The starting design was a helical minibinder of 94 residues, modelled against the endoribonuclease YbeY from Actinomycetota.

Target sequence: MDVFLANEQPVPIDEARLSALARHVLDSEKVDDEAELSILVIDGEHMRKLNSRFAKNDYATDVLAFPMLEGDEDSTMVGDVVLCPDVAKSNAEKLDHSLDRELEVLVVHGTLHLLGYDHKVASEKERMDKRVSEVLDEFNRDARRAN

Starting design: SRRRRAFREAARKIRQALLRDEELSLEELKEYVSALARAFGDYDEEAIEDALRRSGFGTKSLKGVEIYRRLVEFLSENYPELREVLERLFEARV

Backbone model:
């Protein structure tokens, strides 16, 4: 499976780790080995334009997910996750954790959205939140052992 | 099906260009719009090219938000059923 990350903004981020985390999500959810995922990392001005155009909101958000067509047995494209470190940094400060940790949460969250998880009702939100925590805990444990 | 696969691939190419503010040529737009249109019927690729040229896609590469804006205008005037599908395909989730 292939994860493509394009970084078009200046805030330092760990691109290799975010790409590895996204691959880990796809693998843990048993997605086809031929699956493709795109991650785009942009600044606040660019995110505001995208959020206004495609989500009909006039503000920058920390993450957007653009699913490709679900349910097609021949499709290998999962979709696109768009991240904004400027906004994620503000949210990380409110949550008292690092920007790197916040971006990890957002990558997992965005990828699960592309895979059909949702959070419109309480039971869906609970399942999604639990899965985000599980995937992150597994990934971070494996990374500590590798070091 | 083949038409459904071509539809999704064209939607993907347009979306990647729009998200990344990349340029699309007239030939690329013709190819992608034709693939989208074939999901709704048999559309003449040459007529699509002519309509794109009349809408100002002829001699300049366009980027990002400007491509999206002009494409929505073009589809509203020429292929209104396709415009709604394109807008739905590019709705983001948070």
């Amino acid at each position: 499976m292939d994860v493509f990350l394009a970084n078009e903004q200046p805030v330092p981020i760990d691109e290799a780790r975010l790409s590895a985390l996204a691959r880990h999500v796809l693998d843990s959810e048993k997605v086809d080995d031929e699956a493709e995922l795109s991650i785009l990392v942009i600044d606040g001005e660019h995110m505001r334009k995208l959020n206004s155009r495609f989500a009909k909101n006039d503000y920058a958000t920390d993450v957007l997910a653009f699913p490709m067509l679900e349910g097609d047995e021949d499709s290998t494209m999962v979709g696109d996750v768009v991240l904004c470190p400027d906004v994620a940094k503000s949210n990380a400060e409110k949550l008292d954790h690092s920007l790197d940790r916040e971006l990890e949460v957002l990558v997992v969250h965005g990828t699960l959205h592309l895979l059909g998880y949702d959070h419109k009702v309480a039971s869906e939100k609970e399942r999604m939140d639990k899965r985000v925590s599980e995937v992150l805990d597994e990934f971070n444990r494996d990374a500590r052992r590798a070091n | 099906s083949r038409r459904r696969r071509a539809f999704r691939e064209a939607a993907r190419k347009i979306r990647q260009a729009l998200l990344r503010d990349e340029e699309l040529s007239l030939e690329e737009l013709k190819e992608y719009v034709s693939a989208l249109a074939r999901a709704f019927g048999d559309y003449d690729e040459e007529a699509i090219e002519d309509a794109l040229r009349r809408s100002g896609f002829g001699t300049k590469s366009l980027k990002g938000v400007e491509i999206y804006r002009r494409l929505v205008e073009f589809l509203s005037e020429n292929y209104p059923e396709l415009r709604e599908v394109l807008e739905r395909l590019f709705e983001a989730r948070v």

The binder's first helix lay across the target, with Arg15 and Leu19 both reaching target Phe66 and Asp80. Its fourth helix rested on target Arg53 and Phe54, while its tail ran along target Ala65 and ended at His113 and His119. All structures and outcomes here were computed, and none was tested experimentally. Each design was compared with the template, the best design up to that point.

## Design 1: Arg8Gln/Arg69Asp

Arg8Gln/Arg69Asp improved predicted binding. Binder residue 8 gave up a salt bridge with target Asp72 and packing on Leu69, settling against Ser75. In the fourth helix, Arg69 had made no steady contact, whereas Asp69 formed a salt bridge with target Arg53. Replacing a like charge with an opposite one plausibly helped, although the mutations were not separated. This design became the template.

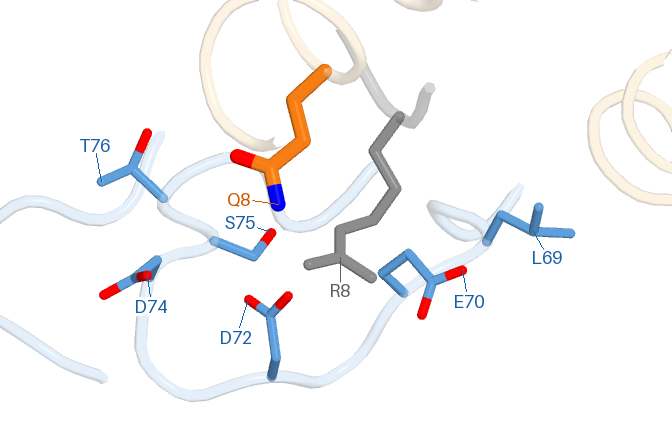
Arg8Gln near target Leu69, Asp72 and Ser75, with the old side chain gray, the new one orange and target residues blue. Each close-up shows one of several predicted models, with close polar atoms joined by dashes; the text follows the consensus of the predictions, so the two can differ.

## Design 2: Arg20Phe/Asp69Trp

Predicted binding was far weaker with Arg20Phe/Asp69Trp. Binder Phe20 packed on target Ala6 and Leu40 but could not keep the arginine's salt bridge with Glu8. Binder Trp69 likewise touched target Arg53 without pairing with its charge. Either lost salt bridge could have been costly, and the template stayed.

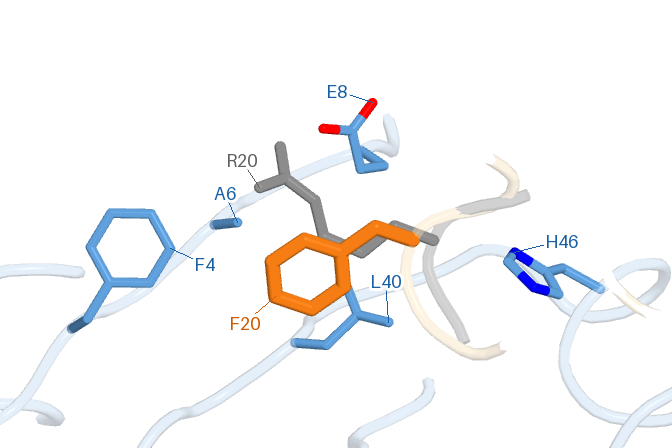
Arg20Phe beside target Ala6, Glu8 and Leu40.

## Design 3: Gln8Asn/Ala92Tyr

Gln8Asn/Ala92Tyr lowered predicted affinity and was dropped. Binder Asn8 hydrogen-bonded to target Asp72 instead of resting on Ser75. In the tail, Ala92 had sat against target Phe54 and Phe66; the bulkier tyrosine kept Phe66 but exchanged Phe54 for Ala55 and Leu64.

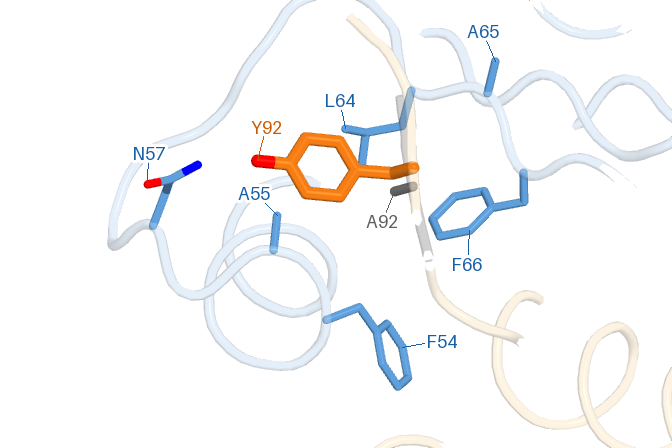
Ala92Tyr among target Phe54, Ala55, Leu64 and Phe66.

## Design 4: Leu19Ala/Phe90Tyr

With Leu19Ala/Phe90Tyr, predicted binding was greatly reduced, and the binder could not be placed reliably. Binder Leu19 had packed on target Leu50, Phe66 and Asp80, and binder Phe90 on target Phe54. Alanine may have left a cavity, or the tyrosine hydroxyl may have suited a nonpolar contact poorly. Neither was kept.

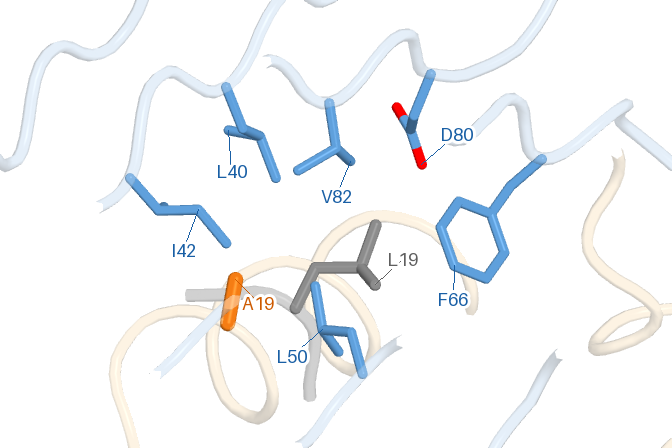
Leu19Ala near target Leu50, Phe66 and Asp80.

## Design 5: Tyr68Arg

Tyr68Arg was predicted to diminish binding and was discarded. Like the tyrosine, binder Arg68 packed on target Arg53 and Phe54, and it added a hydrogen bond to the Arg53 backbone. That apparently did not make up for removing an aromatic ring and placing one positive charge beside another. The binder's terminal Val94 also lost its hydrogen bond to target His119.

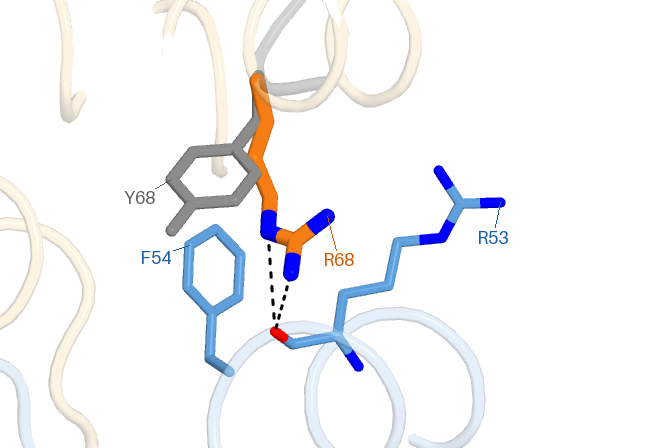
Tyr68Arg against target Arg53 and Phe54.

## Design 6: Arg15Gln/Glu91Ser

Predicted affinity was lower for Arg15Gln/Glu91Ser. Binder Arg15 had formed a salt bridge with target Asp80 and hydrogen bonds to the backbone of Phe66 and Pro67, but glutamine only grazed these residues. Binder position 91 made little contact either way. Although binder Arg12 picked up a salt bridge with target Asp80, the template remained ahead.

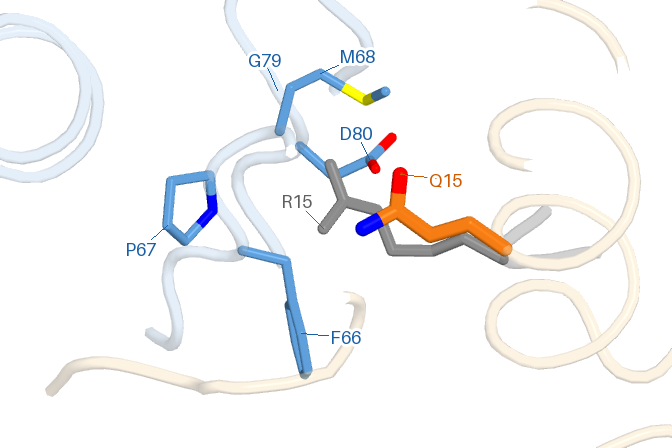
Arg15Gln near target Phe66, Pro67 and Asp80.

## Design 7: Gln8Val/Arg93Glu

Gln8Val/Arg93Glu left predicted binding essentially unchanged and was not adopted. Binder Val8 only brushed the target. Binder Glu93 kept the backbone hydrogen bond to target Ala65 and gained a hydrogen bond to His113, while neighboring Val94 lost its own to that histidine. A contact made through the backbone may explain why reversing the charge was tolerated.

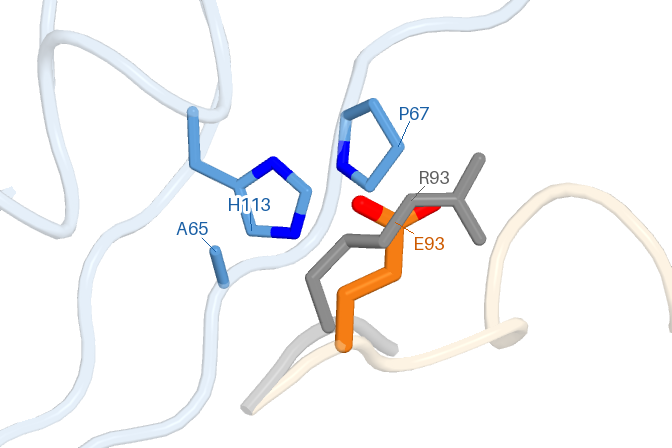
Arg93Glu beside target Ala65, Pro67 and His113.

## Design 8: Gln8Asn

Gln8Asn alone made no appreciable difference to predicted affinity, so the template stayed. Binder Asn8 traded packing on target Ser75 for a hydrogen bond to Asp72, which lost its salt bridge with binder Arg4. This neutral result pointed to Ala92Tyr as the likely liability in design 3.

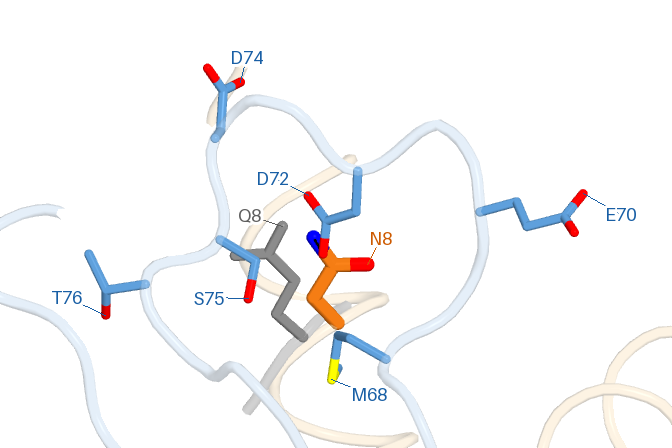
Gln8Asn near target Asp72 and Ser75.

## Design 9: Arg12Lys/Val94Gln

Predicted binding was stronger with Arg12Lys/Val94Gln. Binder Lys12 preserved the arginine's salt bridge with target Glu36 and its packing on Met77. Binder Gln94 retained the backbone hydrogen bonds to target His109, His113 and His119, and its longer side chain reached Thr61. That added contact may have helped, but neither mutation was tested alone. Both entered the template.

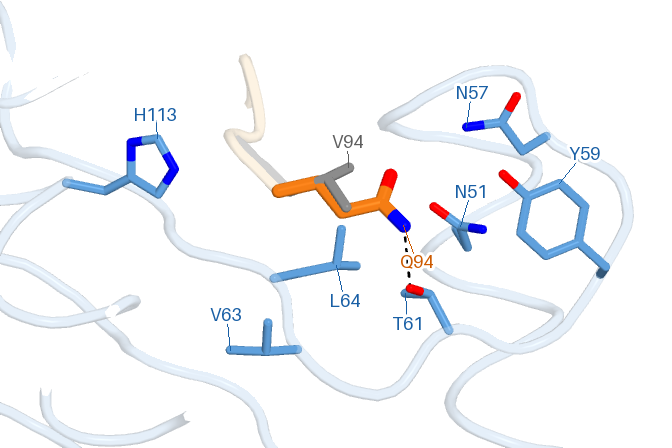
Val94Gln near target Asn51, Thr61, Leu64 and His113.

## Design 10: Arg15Gln

On its own, Arg15Gln sharply reduced predicted binding and was rejected. The salt bridge to target Asp80 and the hydrogen bonds to the Phe66 and Pro67 backbone disappeared again, and binder Arg20 lost its pairing with target Glu8. Glutamine is polar, but it evidently lacked the reach and charge to serve both an acid and nearby backbone carbonyls.

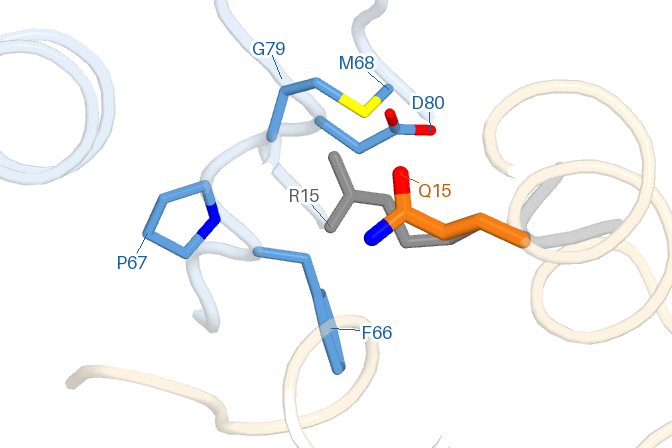
Arg15Gln beside target Phe66, Pro67, Met68 and Asp80.

## Design 11: Glu91Ser

Glu91Ser left predicted affinity about where it was and was not carried forward. Both binder side chains made only glancing contact with target Ala65, Phe66 and Pro67. The loss in design 6 therefore probably came from Arg15Gln.

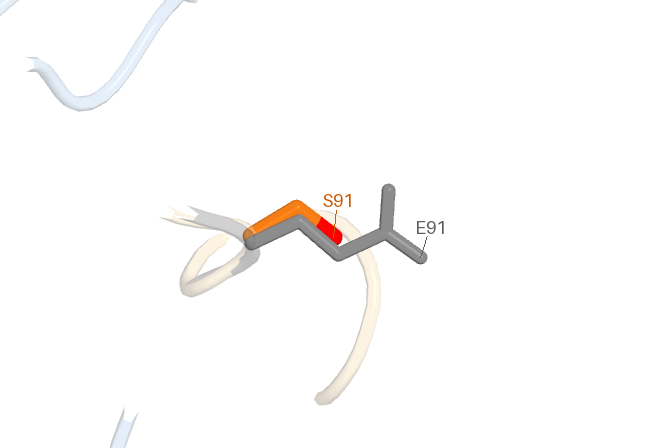
Glu91Ser, with no target residue close enough to be drawn.

## Design 12: Asp21Glu

Predicted binding was effectively unchanged by Asp21Glu, and the template was retained. The longer binder side chain packed on target His46 and formed a salt bridge with Lys49, where aspartate had only skimmed His46. The contacts do not explain why this brought no gain.

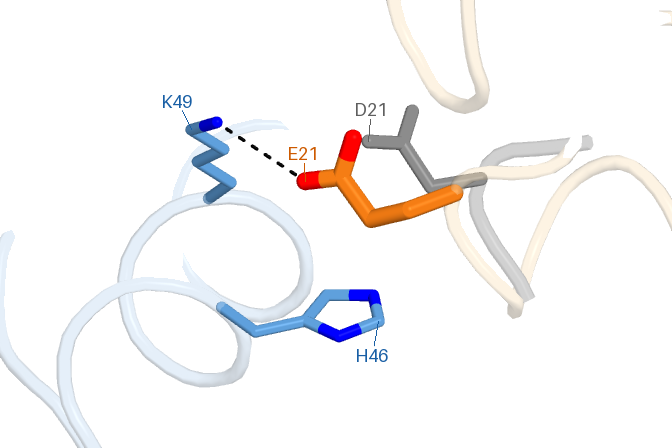
Asp21Glu beside target His46 and Lys49.

## Design 13: Phe7Trp/Leu19Asn

Phe7Trp/Leu19Asn gave much lower predicted affinity, with no dependable binding position, and was set aside. Binder Phe7 had rested on target Leu69, and binder Leu19 on a largely nonpolar patch including target Leu50, Phe54 and Phe66. A polar amide would suit that patch poorly. As in design 4, replacing Leu19 accompanied a collapse, though the second mutation may have contributed.

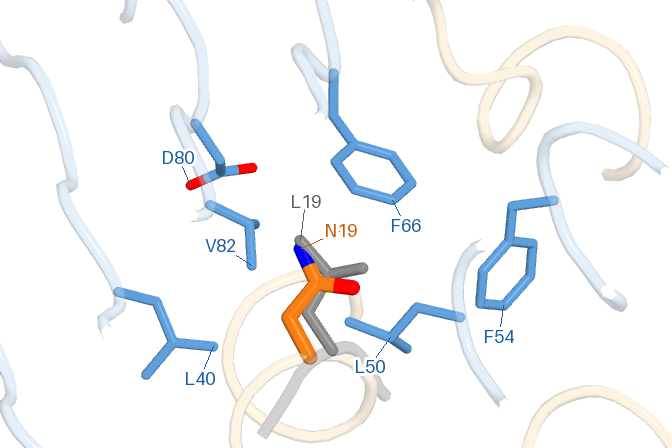
Leu19Asn among target Leu50, Phe54, Phe66 and Asp80.

## Design 14: Lys12Met

Lys12Met weakened predicted binding and was not kept. Binder Met12 packed on target Met68 as well as Met77 but gave up the salt bridge with Glu36. Since arginine and lysine had both made that bridge, positive charge seemed more useful here than extra nonpolar contact.

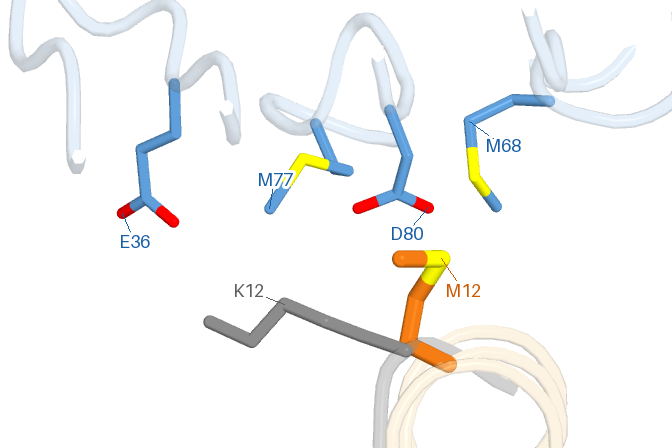
Lys12Met near target Glu36, Met68 and Met77.

## Design 15: Arg20Tyr/Tyr68Phe

Arg20Tyr/Tyr68Phe was predicted to diminish binding greatly, so the template stood. Binder Tyr20 packed on target Ala6 and Leu40 and hydrogen-bonded to Ser38, but lost the salt bridge with Glu8. Binder Phe68 kept the packing on target Arg53 and Phe54. Together with design 2, this cast suspicion on an aromatic residue at position 20, without isolating it.

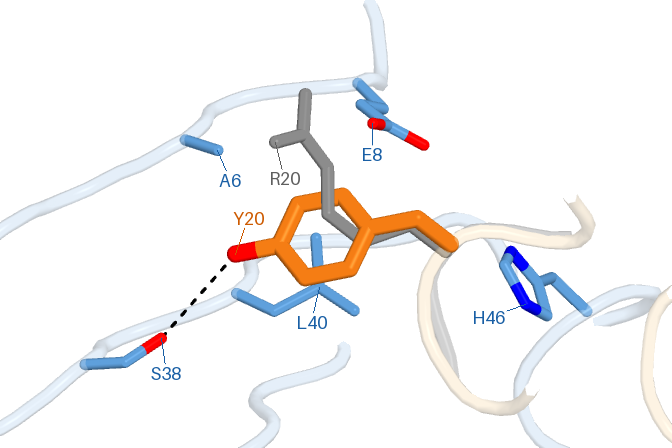
Arg20Tyr near target Ala6, Glu8, Ser38 and Leu40.

## Design 16: Phe7Gln

Phe7Gln was predicted to boost binding and joined the template. Binder Phe7 had packed on target Leu69, yet glutamine made no lasting contact. Elsewhere, binder Gln8 switched its hydrogen bond from target Asp72 to Ser75, and binder Gln16 gained hydrogen bonds to target Ser38 and Asp80. The benefit may thus have been indirect, through a small resettling of the first helix.

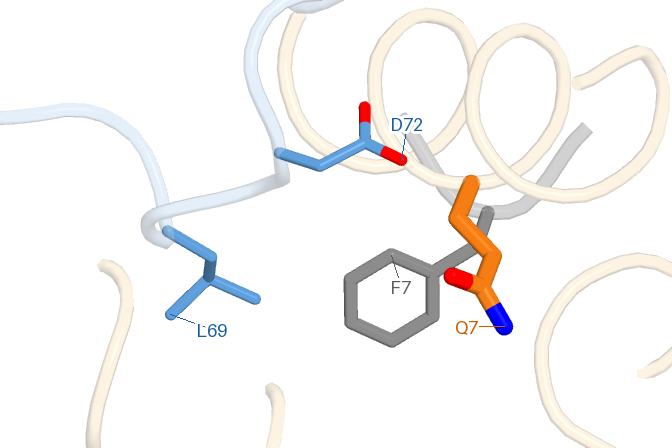
Phe7Gln near target Leu69 and Asp72.

## The best design and what the target favors

Design 16 was the best overall, carrying Phe7Gln/Arg8Gln/Arg12Lys/Arg69Asp/Val94Gln. Its interface was modelled with confidence, and its predicted binding was far stronger than that of the starting design.

Final design: SRRRRAQQEAAKKIRQALLRDEELSLEELKEYVSALARAFGDYDEEAIEDALRRSGFGTKSLKGVEIYDRLVEFLSENYPELREVLERLFEARQ

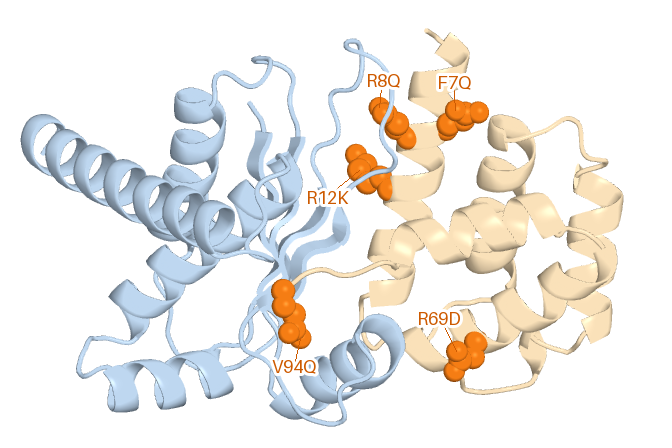
The whole final complex, with the target pale blue, the binder pale orange and side chains that differ from the start as orange spheres.

The predictions favored charges matched to the target. The clearest case was binder Arg15, which joined target Asp80 to the backbone of Phe66 and Pro67, followed by a positive residue at binder position 12 facing target Glu36. Paired mutations also supported keeping binder Arg20 against target Glu8 and an acid at binder position 69 against target Arg53.

Around target Leu50, Phe54 and Phe66, the predictions favored leucine at binder position 19, an aromatic ring at 68 and a small residue at 92, though only position 68 was tested alone. The binder's tail held target Ala65 and the histidines largely through its backbone. Glutamine suited binder positions 7 and 94, while 8, 21, 91 and 93 tolerated the substitutions tried.

The changes to avoid, by these predictions, were removing the charge at binder position 12 or 15, placing arginine at 68, and probably shrinking Leu19, making it polar or putting bulky rings at 20 or 92.